Designing a nanobody against LSm8

The target is U6 snRNA-associated Sm-like protein LSm8 from Neocallimastigaceae: MANLQDYVDQHISVITNDGRVIIGVLKGYDQATNIILEHSVERIFRPTEGVESSELGLHIIRGDNIAIVGQIDVEEDESIDWSLVQANPILPVNYNLK

The starting nanobody, numbered sequentially rather than by an antibody scheme: EVQLVESGGGLVQAGGSLRLSCVASGINVEDDALAWYRQPPGNERDWVATILDDLIAYADSVKGRFTVSRDNAKNTLYLQMNSLEPEDTATYYCWDHDNKIWGQGTLVTVSS

Predicted complex (target, then binder):
């Protein structure tokens, strides 16, 4: 994301290349898109059970592992009962050439 | 073996300054995600500042007063603390996010 400055101190959602969904407050970034999140939570999607939330607290995500960044509507997000949401997890990028 | 050794803590009057040092071994400070945390008496450890590549970030409570930096030649992470307040009293810890290693801490006491 070229203009992360607008997201500083906002709740954002990050989808990583290995398929993790991490929500948190953006506290900083650099030009390589390394980011640091405060109060972060990982949401773990499962096809036959509700979403499990795992608190990560302060969390750093290196820019080469970021697939998608988006702003969260906090009020709407808090209105969702994630324990009732069932979905397939996002599959990781294939790393067979590493 | 990765080790982090903090120093520079002490007693200082409100409004004063201190510089903390964290000397690293087993890593290069330029490569790892490094942070300062602090633990006020009777409280949990709170994040203070992080440095990774060009990313430098601060907790709201210290922004504008504290500066994190590093000296790659000395393999040392620094925390310059200015305009100190009694609420800054804590044991300050250096943290390596990549290796999950804490230092032993250095005590800072800010008196009014």
């Amino acid at each position: 994301m070229a203009n992360l400055q607008d997201y500083v101190d906002q709740h954002i959602s990050v989808i990583t290349n290995d398929g993790r969904v991490i929500i948190g407050v953006l506290k900083g970034y650099d030009q390589a898109t390394n980011i640091i999140l405060e109060h972060s939570v990982e949401r773990i999607f499962r096809p036959t059970e509700g979403v499990e939330s795992s608190e990560l607290g302060l969390h750093i995500i290196r820019g080469d592992n970021i697939a998608i960044v988006g702003q969260i509507d906090v009020e709407e997000d808090e209105s969702i009962d994630w324990s009732l949401v069932q979905a397939n997890p996002i599959l990781p990028v294939n790393y067979n050439l590493k | 073996e990765v080790q982090l050794v903090e120093s520079g803590g002490g007693l200082v009057q409100a409004g004063g300054s201190l510089r903390l040092s964290c000397v690293a071994s087993g890593i290069n400070v330029e490569d790892d995600a490094l942070a300062w945390y602090r633990q006020p008496p009777g409280n949990e450890r709170d994040w203070v500042a992080t440095i990774l590549d060009d990313l430098i970030a601060y907790a709201d409570s210290v922004k504008g007063r504290f500066t994190v930096s590093r000296d790659n030649a000395k393999n040392t992470l620094y925390l310059q603390m200015n305009s100190l307040e009694p609420e800054d009293t804590a044991t300050y810890y250096c943290w390596d996010h990549d290796n999950k290693i804490w230092g032993q801490g250095t005590l800072v006491t800010v008196s009014s």

Every structure and binding outcome described here is computed, and none is measured.

1. Is the L55I/D98G variant worse at binding the target than the starting design? Result: yes, it is predicted to be worse. In the binder's CDR2, Leu55 lies against the target's Gly28 to Asp30 and Asn34 to Ile36, whereas Ile55 misses Asn34 and Ile35. In CDR3, Gly98 gives up the salt bridge from Asp98 to target Arg62. Either loss could matter, and the start remains the working design.

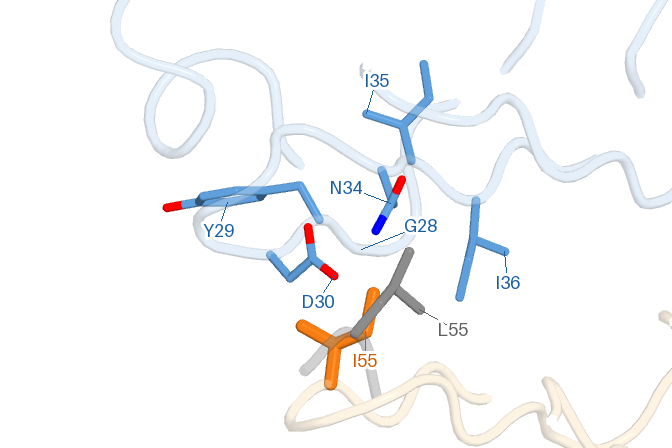
L55I by target Gly28 to Asp30 and Asn34 to Ile36, with the old side chain gray, the new one orange and target residues blue. These views use one predicted model apiece and draw its polar contacts as dashes; the discussion ignores those that don't recur across predictions.

2. Is complex formation favoured or disfavoured by L52A/D54L? Result: strongly disfavoured, in the prediction. In CDR2, Leu52 rests on target Asn34 and Arg62, while Asp54 touches target Asp30 and forms a backbone hydrogen bond with it. The variant has no reliable placement on the target, so its contacts cannot be read.

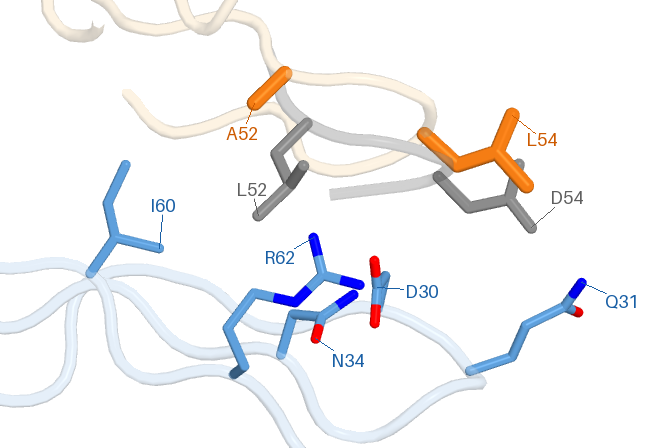
L52A/D54L near target Asp30, Asn34, Ile60 and Arg62.

3. Is L52G/D54A likely to strengthen binding? Result: no, it is expected to weaken it greatly. Again no dependable complex emerges. Both this pair and the last strip away most or all of the binder's Leu52 side chain, which may leave a gap, but both also replace Asp54.

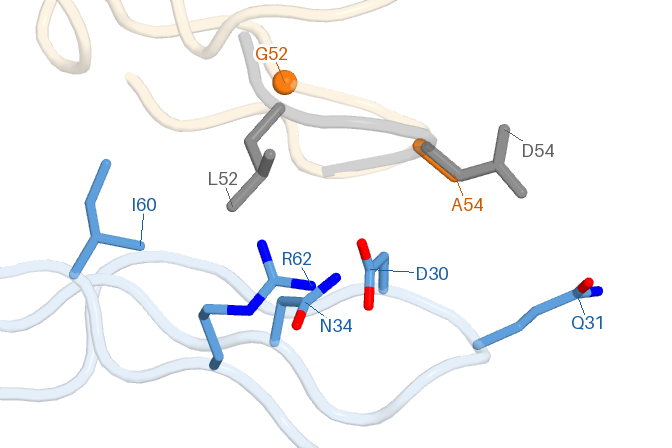
L52G/D54A near target Asp30, Asn34, Ile60 and Arg62.

4. Is T50S/L55V harmful or helpful to the complex? Result: neither, it is modelled as roughly neutral. Ser50 in CDR2 keeps threonine's contact with target Ile36 but loses Ile60, which binder Leu52 now reaches. Val55 lets go of target Asn34 and Ile35. These smaller side chains seem tolerable together, but the working design stays as it is.

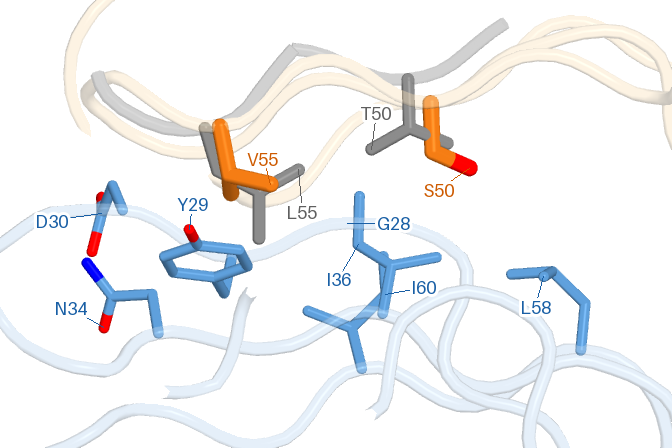
T50S/L55V beside target Tyr29, Asp30, Ile36 and Ile60.

5. Does L52V/Y58R bind worse than the working design? Result: yes, far worse by prediction. Valine shortens the CDR2 side chain that meets target Asn34 and Arg62, and arginine puts a positive charge where binder Tyr58 has no stable contact. The variant's position is too uncertain to show which change is responsible.

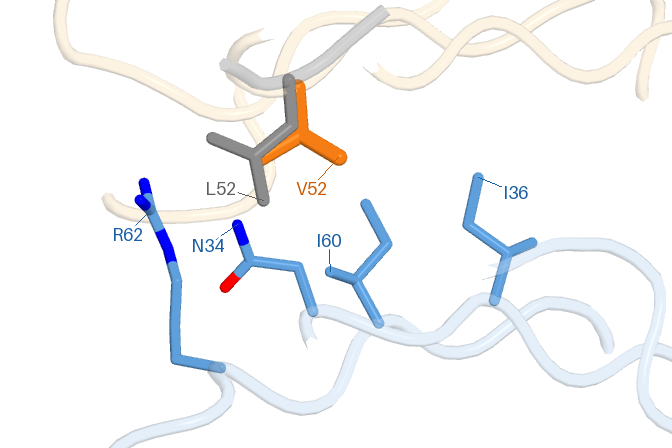
L52V among target Asn34, Ile36, Ile60 and Arg62.

6. Does D53N/D54E favour or disfavour the complex? Result: the computed complex is disfavoured. Binder Asp53 sits near the similarly charged target Asp30, but also hydrogen bonds to target Asn34. Asn53 removes that repulsion yet only grazes both residues. Glu54 still touches Asp30, without the backbone hydrogen bond. The lost bonds may outweigh the relief from charge.

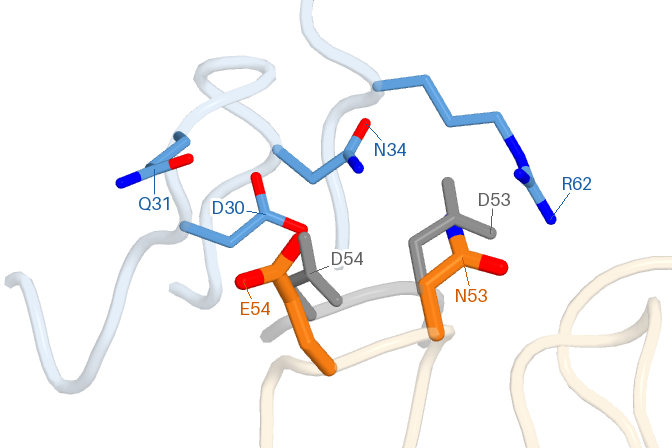
D53N/D54E near target Asp30, Asn34 and Arg62.

7. Is A33V/D54G likely to tighten binding? Result: no, it is predicted to loosen it. In CDR1, Ala33 rests on target Ile60, which the larger Val33 hardly reaches. Gly54 leaves target Asp30, and backbone hydrogen bonds disappear from binder Asp31 to target Arg62 and from binder Leu55 to Asp30. This suggests that both loops sit less snugly.

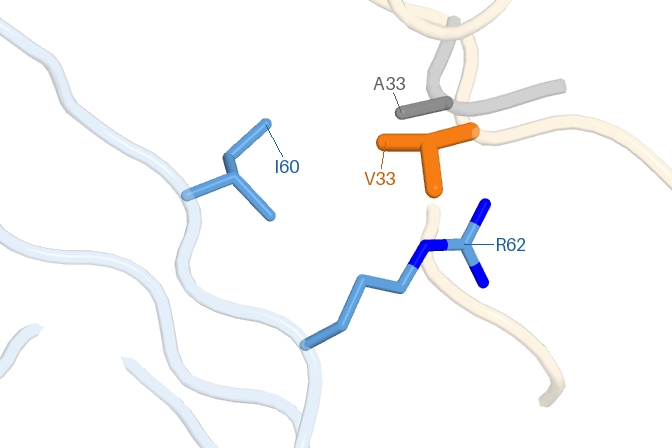
A33V beside target Ile60 and Arg62.

8. Does A57D/Y58W harm or help the complex? Result: it is modelled as harmful. These CDR2 positions previously have little or no hold on the target. Asp57 now forms a salt bridge with target Lys27, and Trp58 a backbone hydrogen bond with it, while framework Trp47 loses target Ile36. The contacts look mostly like gains and do not explain the setback.

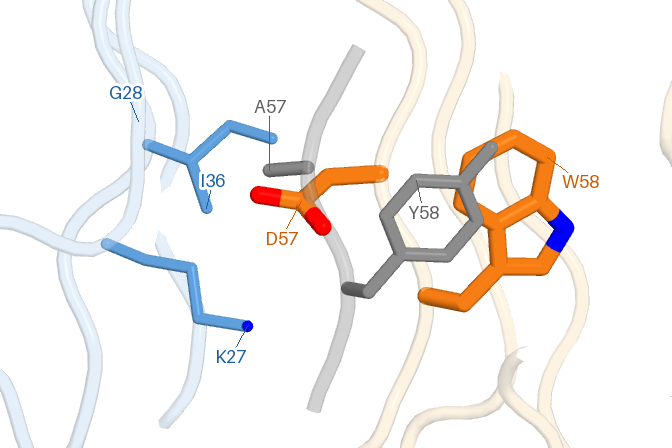
A57D/Y58W beside target Lys27, Gly28 and Ile36.

9. Is the L55W variant a poorer binder than the working design? Result: yes, it is predicted to be much poorer. With this change alone, no convincing complex forms. The binder's leucine nestles between the target's Gly28 to Asp30 and Asn34 to Ile36 segments, where a rigid double ring is probably too large.

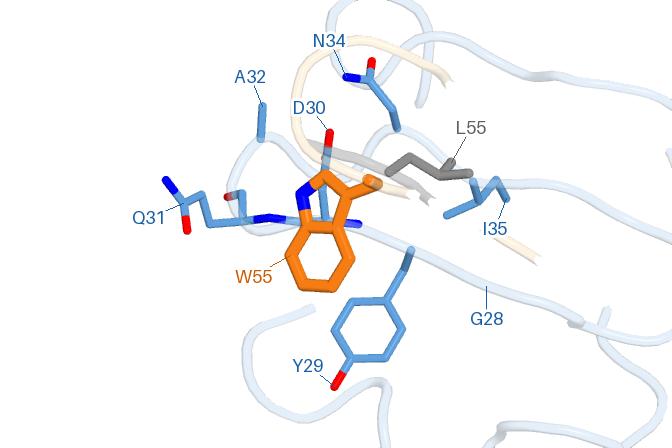
L55W laid onto the working design's pose, by target Gly28 to Ala32, Asn34 and Ile35.

10. Is complex formation favoured or disfavoured by D53Y/I56T? Result: favoured, according to the prediction. Tyr53 trades aspartate's hydrogen bond with target Asn34 for one with target Arg62, and removes a negative charge near target Asp30. Binder Ala57 settles against target Lys27, while binder Asp54 leaves Asp30. Position 56 has no lasting contact before or after, so tyrosine is the likelier contributor, though it is not tested alone. Both changes enter the working design.

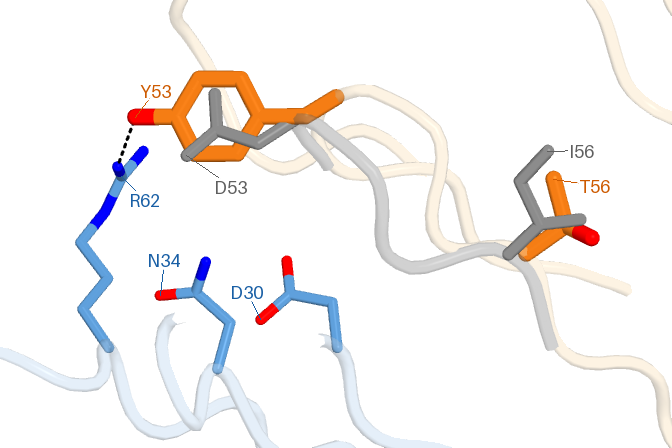
D53Y/I56T near target Asp30, Asn34 and Arg62.

11. Is A33I likely to strengthen binding? Result: no, a sharp weakening is predicted. Replacing the binder's small alanine against target Ile60 leaves no trustworthy binding arrangement. Together with the valine of step 7, this suggests there is little room for a branched side chain here.

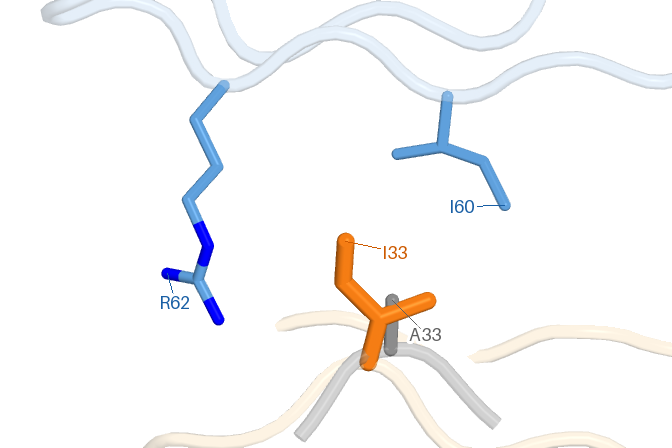
A33I beside target Ile60 and Arg62.

12. Is D98S harmful or helpful to the complex? Result: harmful, as modelled. Short, neutral serine cannot replace the salt bridge from binder Asp98 to target Arg62. Binder Asp31 and Leu52 also lose Arg62, as they do in step 1, so the charge pair plausibly holds the arginine where other residues can reach it.

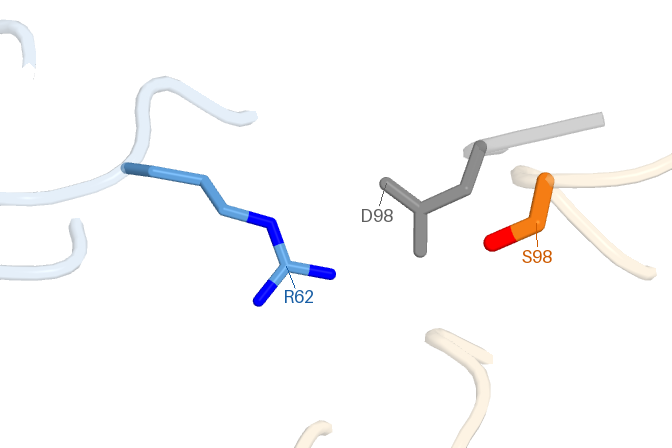
D98S beside target Arg62.

13. Does L55Y/A57D bind worse than the working design? Result: yes, it is expected to bind far worse. Binder Leu55 covers target Gly28, Tyr29, Asn34 and Ile36, and Ala57 meets target Lys27 and Ile36. The variant cannot be placed with confidence. Aromatic crowding at 55 would fit step 9, although Asp57 also appears in the setback of step 8.

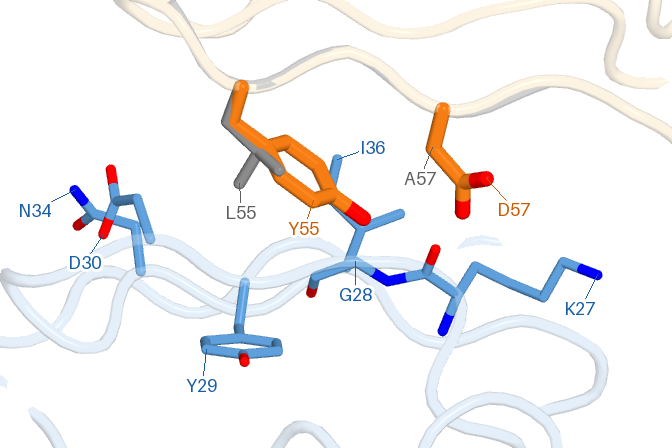
L55Y/A57D laid onto the working design's pose, by target Lys27 to Asp30, Asn34 and Ile36.

14. Does A33G/L52V favour or disfavour the complex? Result: it is computed to favour it. Gly33 draws back from target Ile60, and Val52 moves onto that residue, leaving leucine's partners Asn34 and Arg62. Binder Leu55 regains target Ile35, and His97 in CDR3 gains a hydrogen bond to target His59. Glycine may make room for valine, which fares badly in step 5 in a design that still has Ala33, though other residues differ there too. The pair is carried forward.

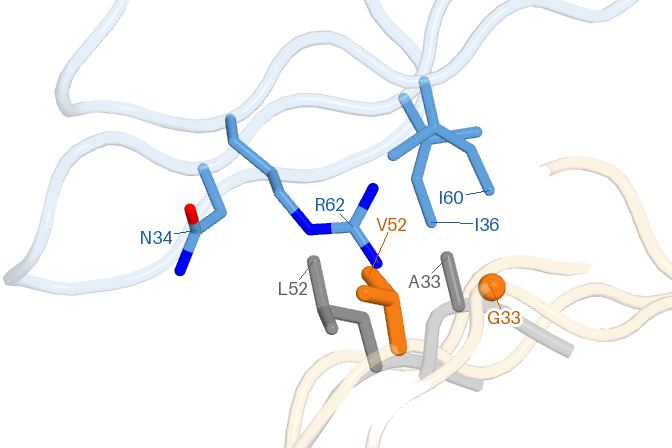
A33G/L52V among target Asn34, Ile36, Ile60 and Arg62.

15. Is D32W/V52T likely to improve binding? Result: no, it is predicted to weaken it severely. Asp32 in CDR1 only brushes target Arg62, while binder Val52 rests on target Ile60, and the variant yields no credible complex. Threonine's hydroxyl may suit that hydrophobic contact poorly, or tryptophan may crowd the loop.

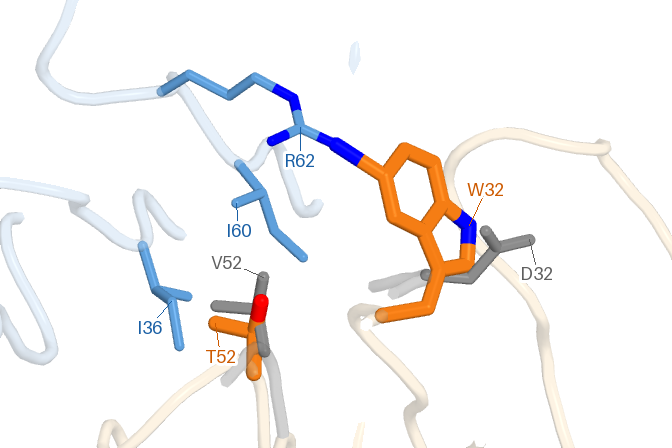
D32W/V52T near target Ile36, Ile60 and Arg62.

16. Does K100D harm or help the complex? Result: it is predicted to help. Neither lysine nor aspartate at this CDR3 position holds on to the target, so direct contacts offer no explanation. A longer-range effect of reversing the charge is possible. Asp100 joins the working design.

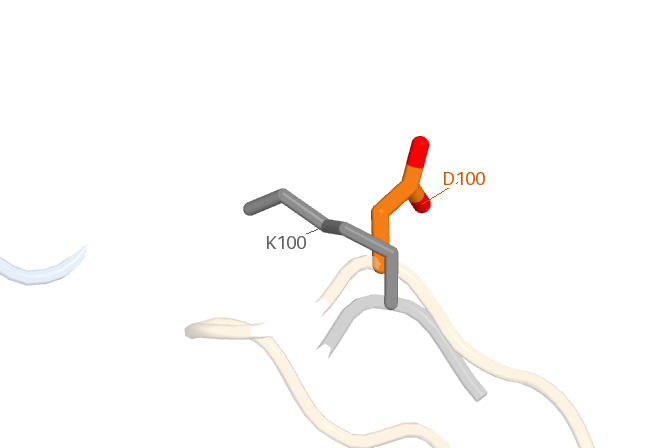
K100D, with no target residue close enough to be drawn.

17. Is the Y53W variant worse at binding than the working design? Result: yes, far worse in the model. Like tyrosine, the binder's tryptophan lies against target Asn34 and Arg62, but the hydrogen bond to Arg62 is gone. Tyrosine's hydroxyl can accept a bond from arginine, so it probably supplies something an aromatic ring alone cannot.

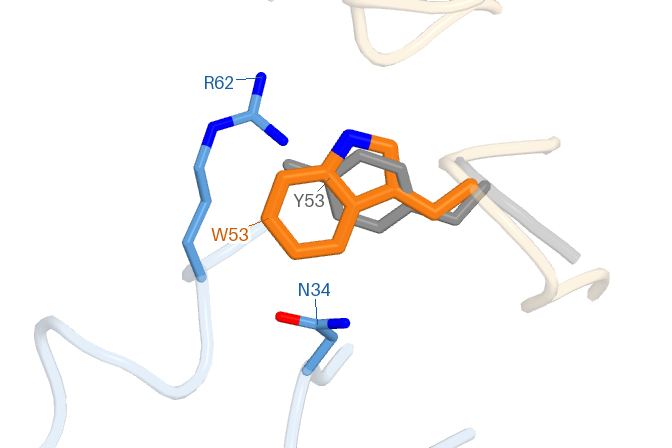
Y53W beside target Asn34 and Arg62.

18. Is complex formation favoured or disfavoured by V52I/Y58R? Result: neither, it is predicted to be about the same. Ile52 keeps valine's contact with target Ile60 and extends to target Arg62. Arg58, like the tyrosine before it, only skims target Lys27. The pair is tolerated but not kept.

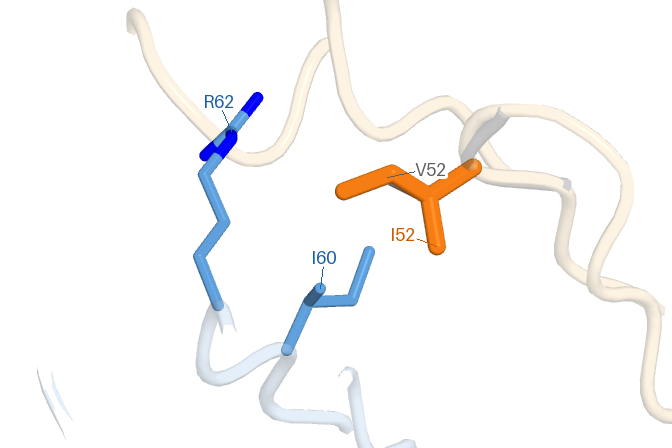
V52I beside target Ile60 and Arg62.

The best design is the one from step 16, carrying A33G/L52V/D53Y/I56T/K100D. It is predicted to bind far better than the start, with a confidently modelled interface: EVQLVESGGGLVQAGGSLRLSCVASGINVEDDGLAWYRQPPGNERDWVATIVYDLTAYADSVKGRFTVSRDNAKNTLYLQMNSLEPEDTATYYCWDHDNDIWGQGTLVTVSS

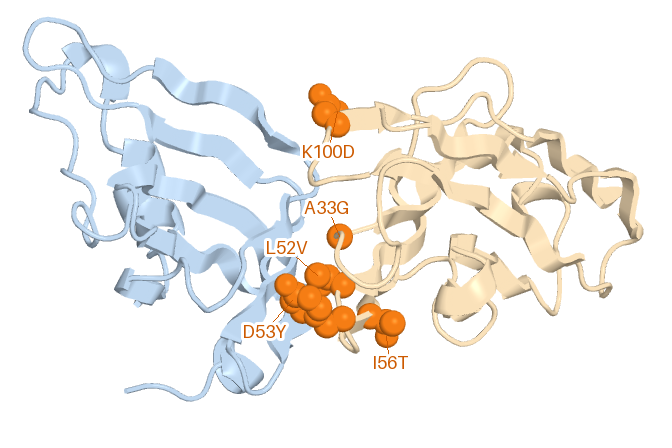
The whole final complex, with the target pale blue, the binder pale orange and side chains that differ from the start as orange spheres.

What does this target want from a binder? The predictions favour close, modestly sized packing on its strands. Binder Leu55 covers target Gly28, Tyr29 and Asn34 to Ile36, while Thr50 and Val52 meet target Ile60. Position 52 does well as valine or isoleucine when 33 is glycine. Binder His97 adds hydrogen bonds to target His59 and the Ile60 backbone, and framework Trp47 lies against target Lys27, Glu38 and Leu58.

Around that patch, the models favour polar partners for the target's positive residues. Target Arg62 takes a salt bridge from binder Asp98 and hydrogen bonds from Tyr53 and the Asp31 backbone. Target Lys27 pairs with framework Asp60, and aspartate is preferred to lysine at binder position 100 despite making no steady contact.

The predictions argue against aromatic bulk at binder position 55, branched side chains at 33, tryptophan at 53 and loss of the acid at 98. Alanine, glycine or threonine at 52 and aspartate at 57 also fare poorly, though each is tried only alongside another change.